# Editing an antibody against a Profftella acyl carrier protein

The target is a PedN-like acyl carrier protein from Profftella. The site is a mostly helical surface, with adjoining loops, that mixes charged and hydrophobic side chains.

Target sequence: MTKNNIFNVIKKNILDTLPKISPHIISYEKKLVDLGANSVDRIEIIIMSMKDLNIKIPLLNFSKVSTIEDLINVFFAKLN

Starting antibody Fv: VH: QVQLQQSGAELVKPGASVKLSCKASGYTSTRRSVYWVKQRPGQGLEWIGEISPGNGKTNFNEKFKSKATLTVDKSSSTAYMQLSSLTSEDSAVYYCTRNFIMAYWGQGTLVTVSA VL: DIQMTQSPASLSVSVGETVTITCRASENIGGYLAWYQQKQGKSPQLLVYAASKLKDGVPSRFSGSGSGTQYSLKINSLQSEDFGSYYCQHNYNFIVTFGGGTKLEIK

The two are predicted to dock like this:
Amino acid sequence: MTKNNIFNVIKKNILDTLPKISPHIISYEKKLVDLGANSVDRIEIIIMSMKDLNIKIPLLNFSKVSTIEDLINVFFAKLN
Amino acid sequence: QVQLQQSGAELVKPGASVKLSCKASGYTSTRRSVYWVKQRPGQGLEWIGEISPGNGKTNFNEKFKSKATLTVDKSSSTAYMQLSSLTSEDSAVYYCTRNFIMAYWGQGTLVTVSA
Amino acid sequence: DIQMTQSPASLSVSVGETVTITCRASENIGGYLAWYQQKQGKSPQLLVYAASKLKDGVPSRFSGSGSGTQYSLKINSLQSEDFGSYYCQHNYNFIVTFGGGTKLEIK
């Protein structure tokens, strides 16, 4: 599983949760809060992405996640 | 903001069935489940089950599997729960709530089963 | 099935006091734990999700903590609007279980 494949899974869940945002503003360095994701939206994106990747990570492991790249790195570490 | 509007109170006889509705306004995902929760007077919260609006897939608390039937109408963003073979034990407030993180709750529907 | 044991079942306290409510799971639930407040005659309202994350708009006097099988909700400097019932809930493995509840009453 590549980081780009993981990114595409996250992007799909961002658009599902926040349908009004434009797909091309979603990038590695973007913070979920800057896309308009409230606190619940952010954890929903994380959980649905874990479900799509068929992994289960303790939710406390996401406590320091800020950017999409941070999230990619947590998922990538679990998958490899 | 997602808001959930539930159908009005029901007064029904033992042995009857009742169908409760939960309509979502605002954006809702076809991949996010609707959950149903029971609360008897003065009692705690009990999860009944969930239904995914996209494919109609359900997941139940085993206690309620033969009591409740869950359906969705995607075109109206409305979820339904039918309760069958009603007894006094089914007298409760029934809530719908949505998403894996249950942040969005309906106002509840009171069902009273009385002879 | 994963059981949730919530304690205490009821608590009589005064405004300004600090309260801790606990929830114990029979298995490791990985932080998949939420706390709800329910005021009399109202729907439950989410306070804390993912064990420790405060929902937007919830006062900072509320805090959640814990991991594995033990979790707590703390309310610092209780306000009059904080009286009501509190429930923990896990949704690990797509099974949803609520704790038995804690009724928080004014002394």

Binder residues are always labelled heavy or light, and all others belong to the target. Numbering runs sequentially along each chain rather than following an antibody scheme. Every structure and outcome here is computed, and none has been confirmed by experiment.

## The heavy CDR1 loop and the light-chain edge

Problem: What is the effect of phenylalanine in place of heavy Arg32, in CDR-H1?

Solution: The design underperforms the start in silico and is set aside. Arginine forms salt bridges with target Asp16 and Glu44, hydrogen-bonds to Thr17 and touches Met48. Phenylalanine only rests against Thr17 and Met48. A nonpolar ring probably suits this polar spot poorly.

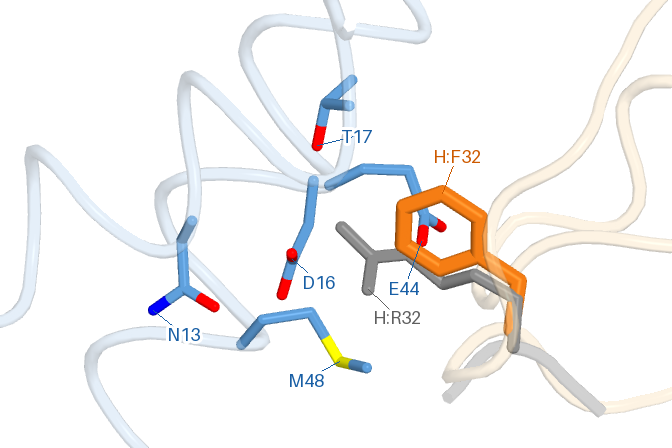
Phenylalanine (orange) in place of heavy Arg32 (gray), with target Asp16, Thr17, Glu44 and Met48 in blue. The close-ups each come from a single predicted structure, whose polar contacts are dashed; some don't hold up in repeat predictions, and the text doesn't count them.

Problem: How does threonine fare in place of light Asn93, in CDR-L3?

Solution: It is predicted to be tolerated, without gain, so the start remains the best design so far. A hydrogen bond to Lys56 gives way to a glancing contact, while contacts around CDR-H1 rearrange. That bond appears dispensable.

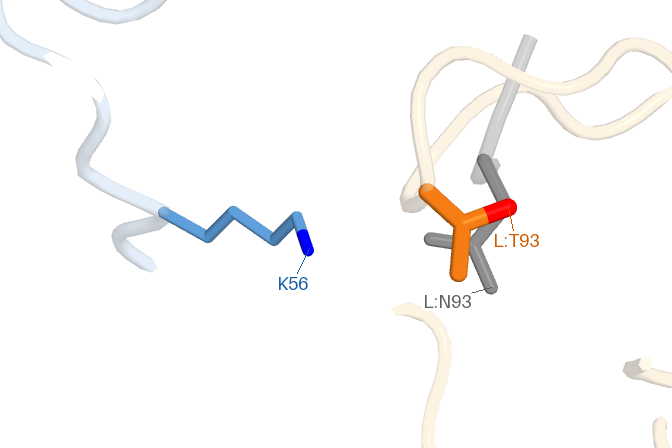
Threonine in place of light Asn93, beside target Lys56.

Problem: What follows from aspartate in place of light Gly30, in CDR-L1?

Solution: The edit is predicted to boost binding and is carried forward. Glycine offers only a backbone hydrogen bond to the backbone of Leu59. Aspartate keeps it and lays a side chain against Pro58, a plausible source of the gain. Elsewhere, heavy Tyr104 comes into contact with Val40.

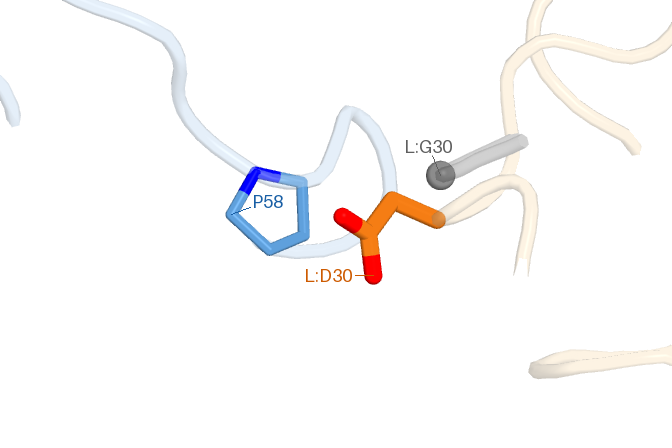
Aspartate in place of light Gly30, beside target Pro58.

## Around the target's Ser39–Met48 helix

Problem: A design has phenylalanine in place of heavy Tyr27 (CDR-H1) and arginine in place of light Tyr49 (framework). How does it compare?

Solution: By the model, it is far less likely to bind than the best design so far, and both edits are dropped. Without its hydroxyl, heavy residue 27 loses a hydrogen bond to the Asp16 backbone, and it also leaves Pro19. The light-chain arginine preserves tyrosine's contacts with Ser39 and Ile43 but brings positive charge near target Arg42. Either change could be responsible.

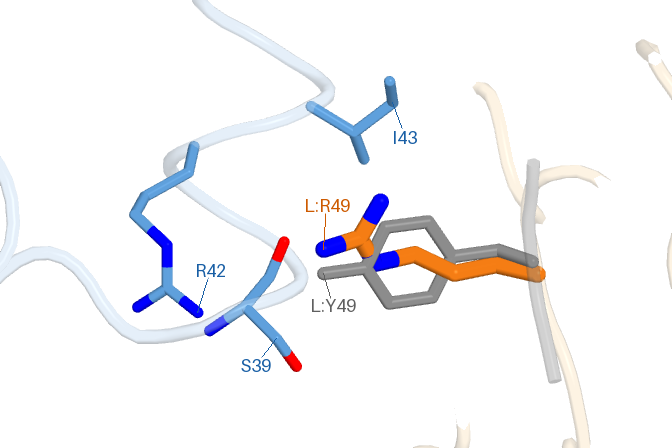
Arginine in place of light Tyr49, with target Ser39, Arg42 and Ile43.

Problem: What does valine do in place of heavy Ile101, in CDR-H3?

Solution: This design outperforms the best design so far in silico and replaces it. Valine, one carbon smaller, still sits against Ile43, although the backbone hydrogen bond to Glu44 disappears. The contacts do not explain the gain; perhaps the shorter branch fits more easily against the helix.

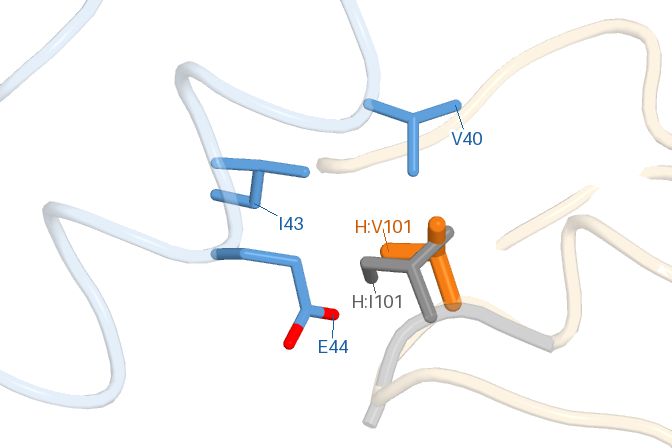
Valine in place of heavy Ile101, with target Val40, Ile43 and Glu44.

Problem: Further along CDR-H3, what comes of valine in place of heavy Ala103 and phenylalanine in place of heavy Tyr104?

Solution: The pair is predicted to be severely damaging and is discarded. Both original residues lean on Val40, whereas the new valine only grazes it and phenylalanine has no lasting target contact. Added bulk or the missing hydroxyl may unsettle the loop, but their effects cannot be separated.

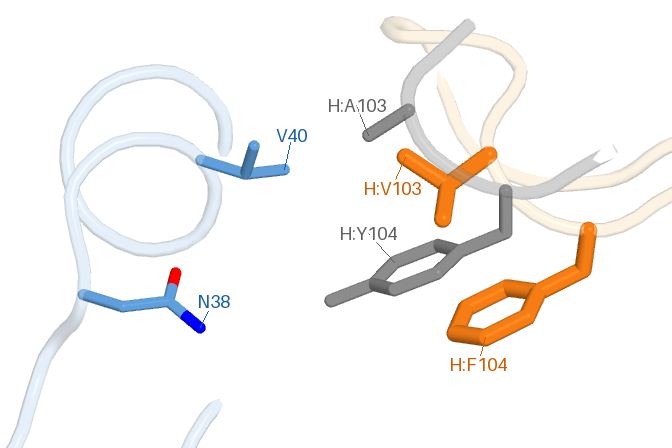
Valine and phenylalanine in place of heavy Ala103 and heavy Tyr104, with target Asn38 and Val40.

## The CDR1 loops of both chains

Problem: What happens with histidine in place of heavy Arg31 and lysine in place of light Tyr32?

Solution: Predicted binding diminishes sharply, and neither edit is kept. Despite nearby Lys12, the arginine makes a salt bridge with Asp52, hydrogen-bonds to Asn13 and touches Met48; histidine meets only Asp16. The tyrosine lies against Lys56 and Leu59 and hydrogen-bonds to the Ile57 backbone; lysine sustains none of this. The antibody shifts, and light Asp30 loses its contacts too. Disturbing both flanks at once may explain the size of the loss.

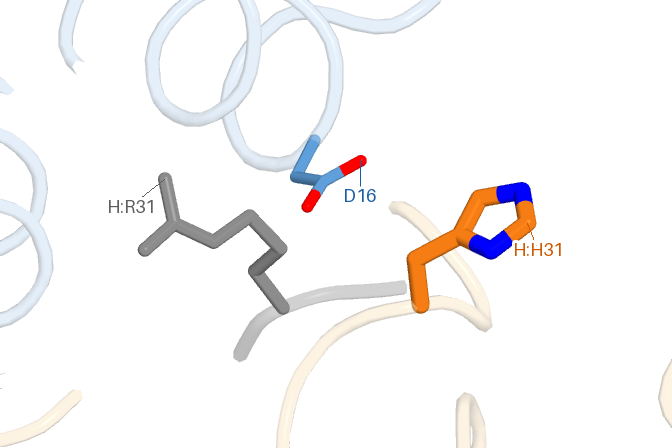
Histidine in place of heavy Arg31 near target Asp16, with the old binder overlaid on the new pose.

Problem: How does a design fare with aspartate in place of heavy Arg32 and leucine in place of light Asp30?

Solution: It performs about equally in silico, so the best design so far stands. The heavy-chain aspartate gives up arginine's salt bridges and sits near the like-charged Glu44, which gains a hydrogen bond from heavy Asn99. Leucine retains the contacts with Pro58 and Leu59. Neither original charge seems essential, though one edit could be offsetting the other.

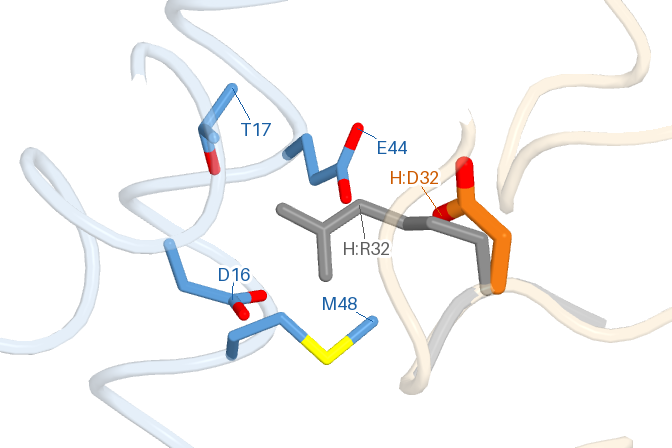
Aspartate in place of heavy Arg32, with target Asp16, Thr17, Glu44 and Met48.

Problem: What results from asparagine in place of heavy Ser29?

Solution: The design is less likely to bind, by the model, and serine stays. Serine's hydroxyl hydrogen-bonds to Asp16, while the longer amide finds no stable partner. Heavy Arg31 also turns from Asn13, Met48 and Asp52 toward Asp16, suggesting that serine helps position the loop.

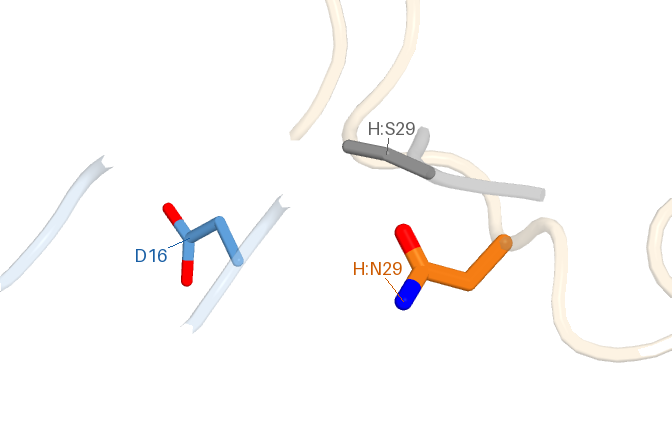
Asparagine in place of heavy Ser29, near target Asp16.

## The heavy CDR3 loop at target Glu44

Problem: What is the effect of tryptophan in place of heavy Asn99?

Solution: The edit is predicted to be damaging and is dropped. Asparagine touches only Glu44; tryptophan also reaches Thr17 and Val40 and hydrogen-bonds to Asp41. However, Asp16 loses its bonds to heavy Ser29 and heavy Arg32, pairing with heavy Arg31 instead. The large ring seems to make its contacts at the neighbouring loop's expense.

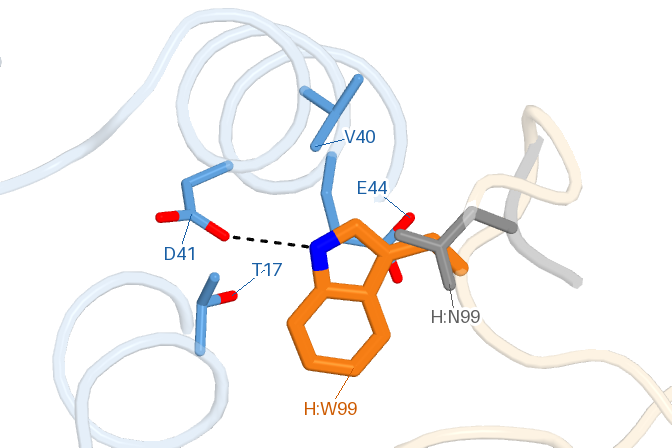
Tryptophan in place of heavy Asn99, with target Thr17, Val40, Asp41 and Glu44.

Problem: How does leucine do in place of heavy Phe100?

Solution: It underperforms in silico, so phenylalanine remains. Leucine keeps the backbone hydrogen bond to Glu44 and the contact with Ile47, and adds packing against Glu44 and Met48. Apart from heavy Tyr104 leaving Val40, the contacts offer little explanation. A flat ring may simply fit better.

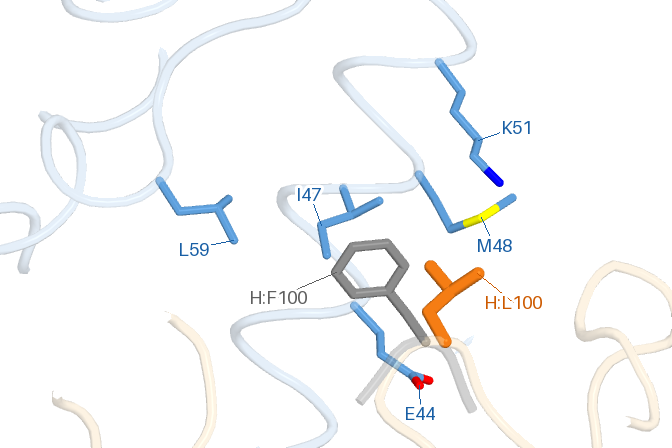
Leucine in place of heavy Phe100, with target Glu44, Ile47 and Met48.

## The CDR1 and CDR2 loops

Problem: What follows from alanine in place of heavy Ser29?

Solution: Alanine is predicted to diminish binding and is not adopted. The Asp16 hydrogen bond goes, and heavy Arg31 again leaves Asn13, Met48 and Asp52. Since smaller and larger replacements both fall short, the hydroxyl itself probably matters.

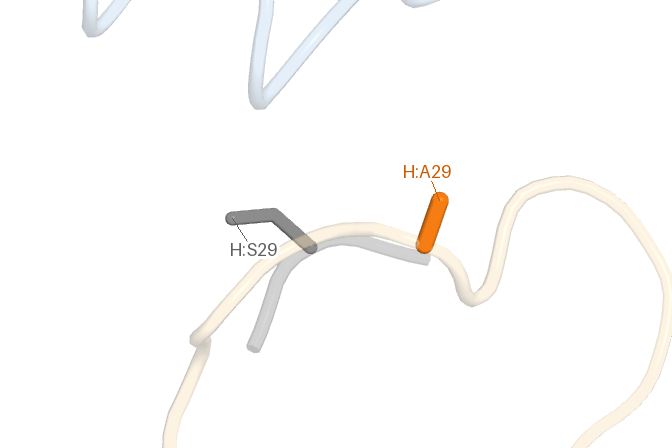
Alanine in place of heavy Ser29, with the old binder overlaid on the new pose.

Problem: What does phenylalanine do in place of heavy Arg31?

Solution: The model makes this design less likely to bind, and it is set aside. The ring rests on Asp16 and replaces none of arginine's links to Asn13, Met48 and Asp52. Heavy Ser29 and heavy Arg32 also lose their bonds to Asp16, so the cost probably spreads along the loop.

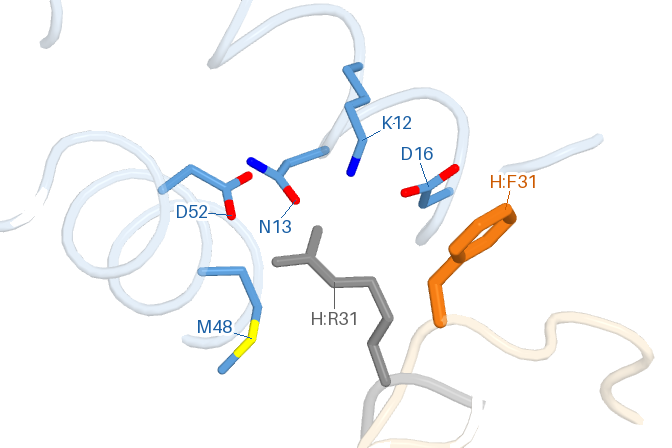
Phenylalanine in place of heavy Arg31, with target Asn13, Asp16, Met48 and Asp52.

Problem: A design has asparagine in place of heavy Gly54 (CDR-H2) and arginine in place of light Lys55 (CDR-L2). How does it compare?

Solution: The pair is predicted to be advantageous, and both edits join the best design so far. Heavy residue 54 has no persistent target contact before or after, and arginine touches Val40 as lysine does. The contacts leave the gain unexplained, and neither edit can be credited alone.

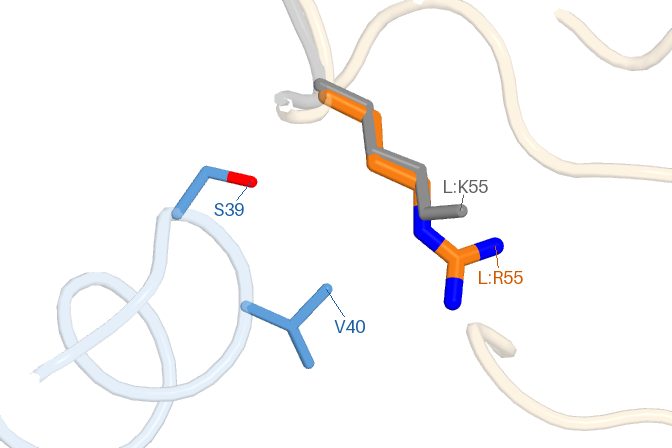
Arginine in place of light Lys55, with target Ser39 and Val40.

Problem: What results from leucine in place of heavy Arg31?

Solution: The design underperforms in silico, and arginine stays. Leucine makes no lasting contact, and neighbouring CDR-H1 residues lose their bonds to Asp16. Together with the other replacements, this suggests that spanning Asn13, Met48 and Asp52 takes arginine's length and charged tip.

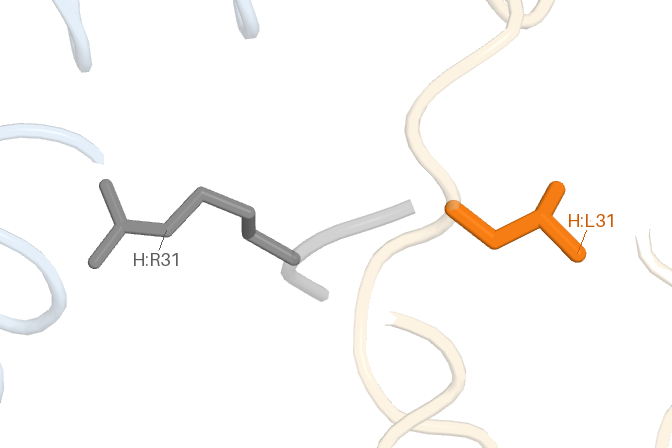
Leucine in place of heavy Arg31, with the old binder overlaid on the new pose.

## Side chains facing target Glu44 and Pro58

Problem: What happens with threonine in place of heavy Asn99 and asparagine in place of light Asp30?

Solution: The edits are predicted to be tolerated but bring no gain, so neither is kept. Threonine maintains the Glu44 contact and adds Val40. Asparagine, like aspartate and leucine, touches Pro58 and preserves the backbone bond to Leu59, which suggests that contact matters more than charge there.

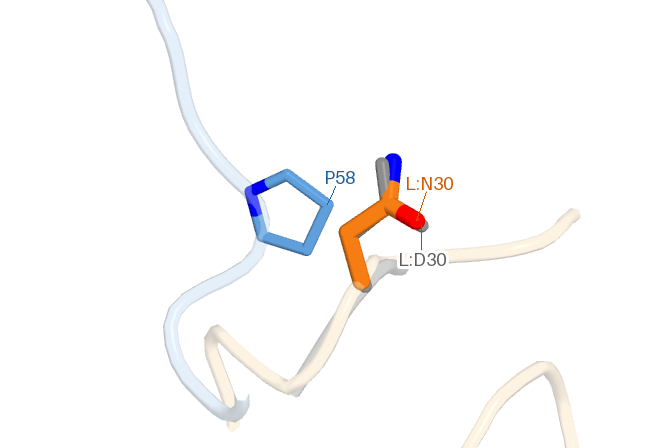
Asparagine in place of light Asp30, beside target Pro58.

Problem: How does histidine fare in place of heavy Arg32?

Solution: By the model, the design is about as likely to bind, and the best design so far is unchanged. Histidine loses the salt bridges but still hydrogen-bonds to Thr17 and touches Glu44. Set beside phenylalanine's result, this points to polarity rather than positive charge as the useful property.

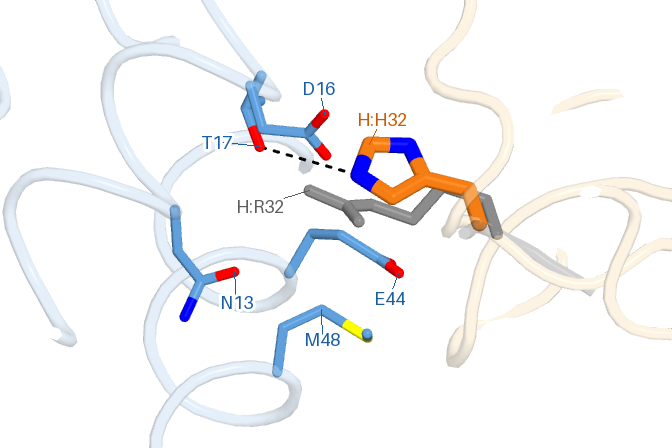
Histidine in place of heavy Arg32, with target Asp16, Thr17 and Glu44.

## The whole interface

The best design overall carries light Asp30, heavy Val101, heavy Asn54 and light Arg55. It far outperforms the start in silico, and its interface is confidently predicted.

Final sequence: VH: QVQLQQSGAELVKPGASVKLSCKASGYTSTRRSVYWVKQRPGQGLEWIGEISPNNGKTNFNEKFKSKATLTVDKSSSTAYMQLSSLTSEDSAVYYCTRNFVMAYWGQGTLVTVSA VL: DIQMTQSPASLSVSVGETVTITCRASENIDGYLAWYQQKQGKSPQLLVYAASKLRDGVPSRFSGSGSGTQYSLKINSLQSEDFGSYYCQHNYNFIVTFGGGTKLEIK

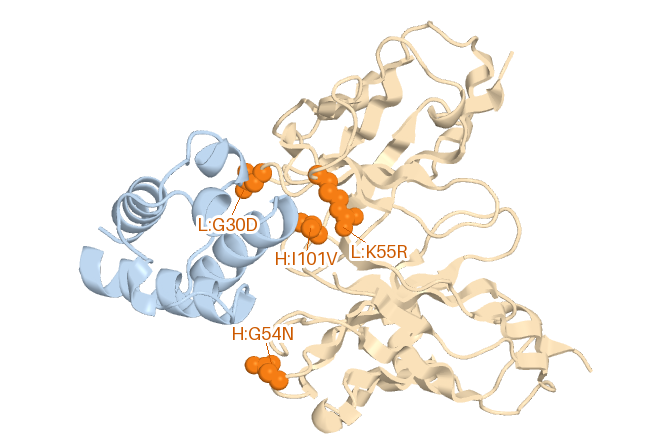
The final complex, with the target pale blue, the binder pale orange and side chains that differ from the start as orange spheres.

Facing target Asn13, Asp16 and Asp52, the predictions favor a polar CDR-H1: a small hydroxyl at heavy 29, arginine at heavy 31 and a polar residue, such as arginine or histidine, at heavy 32.

Along the helix bearing Val40, Ile43 and Ile47, they favor fit over bulk: a compact residue at heavy 99, phenylalanine over leucine at heavy 100 and valine over isoleucine at heavy 101. At light 30, they prefer a side chain that reaches Pro58 while the backbone holds Leu59. Heavy Asn54 and light Arg55 are supported only as a pair.

Paired edits also argue, less specifically, for keeping heavy Tyr27, heavy Ala103, heavy Tyr104, light Tyr32 and light Tyr49. The predictions disfavor nonpolar replacements at heavy 29, 31 and 32, a longer amide at heavy 29, and bulk at heavy 99 that adds contacts while disturbing its neighbours.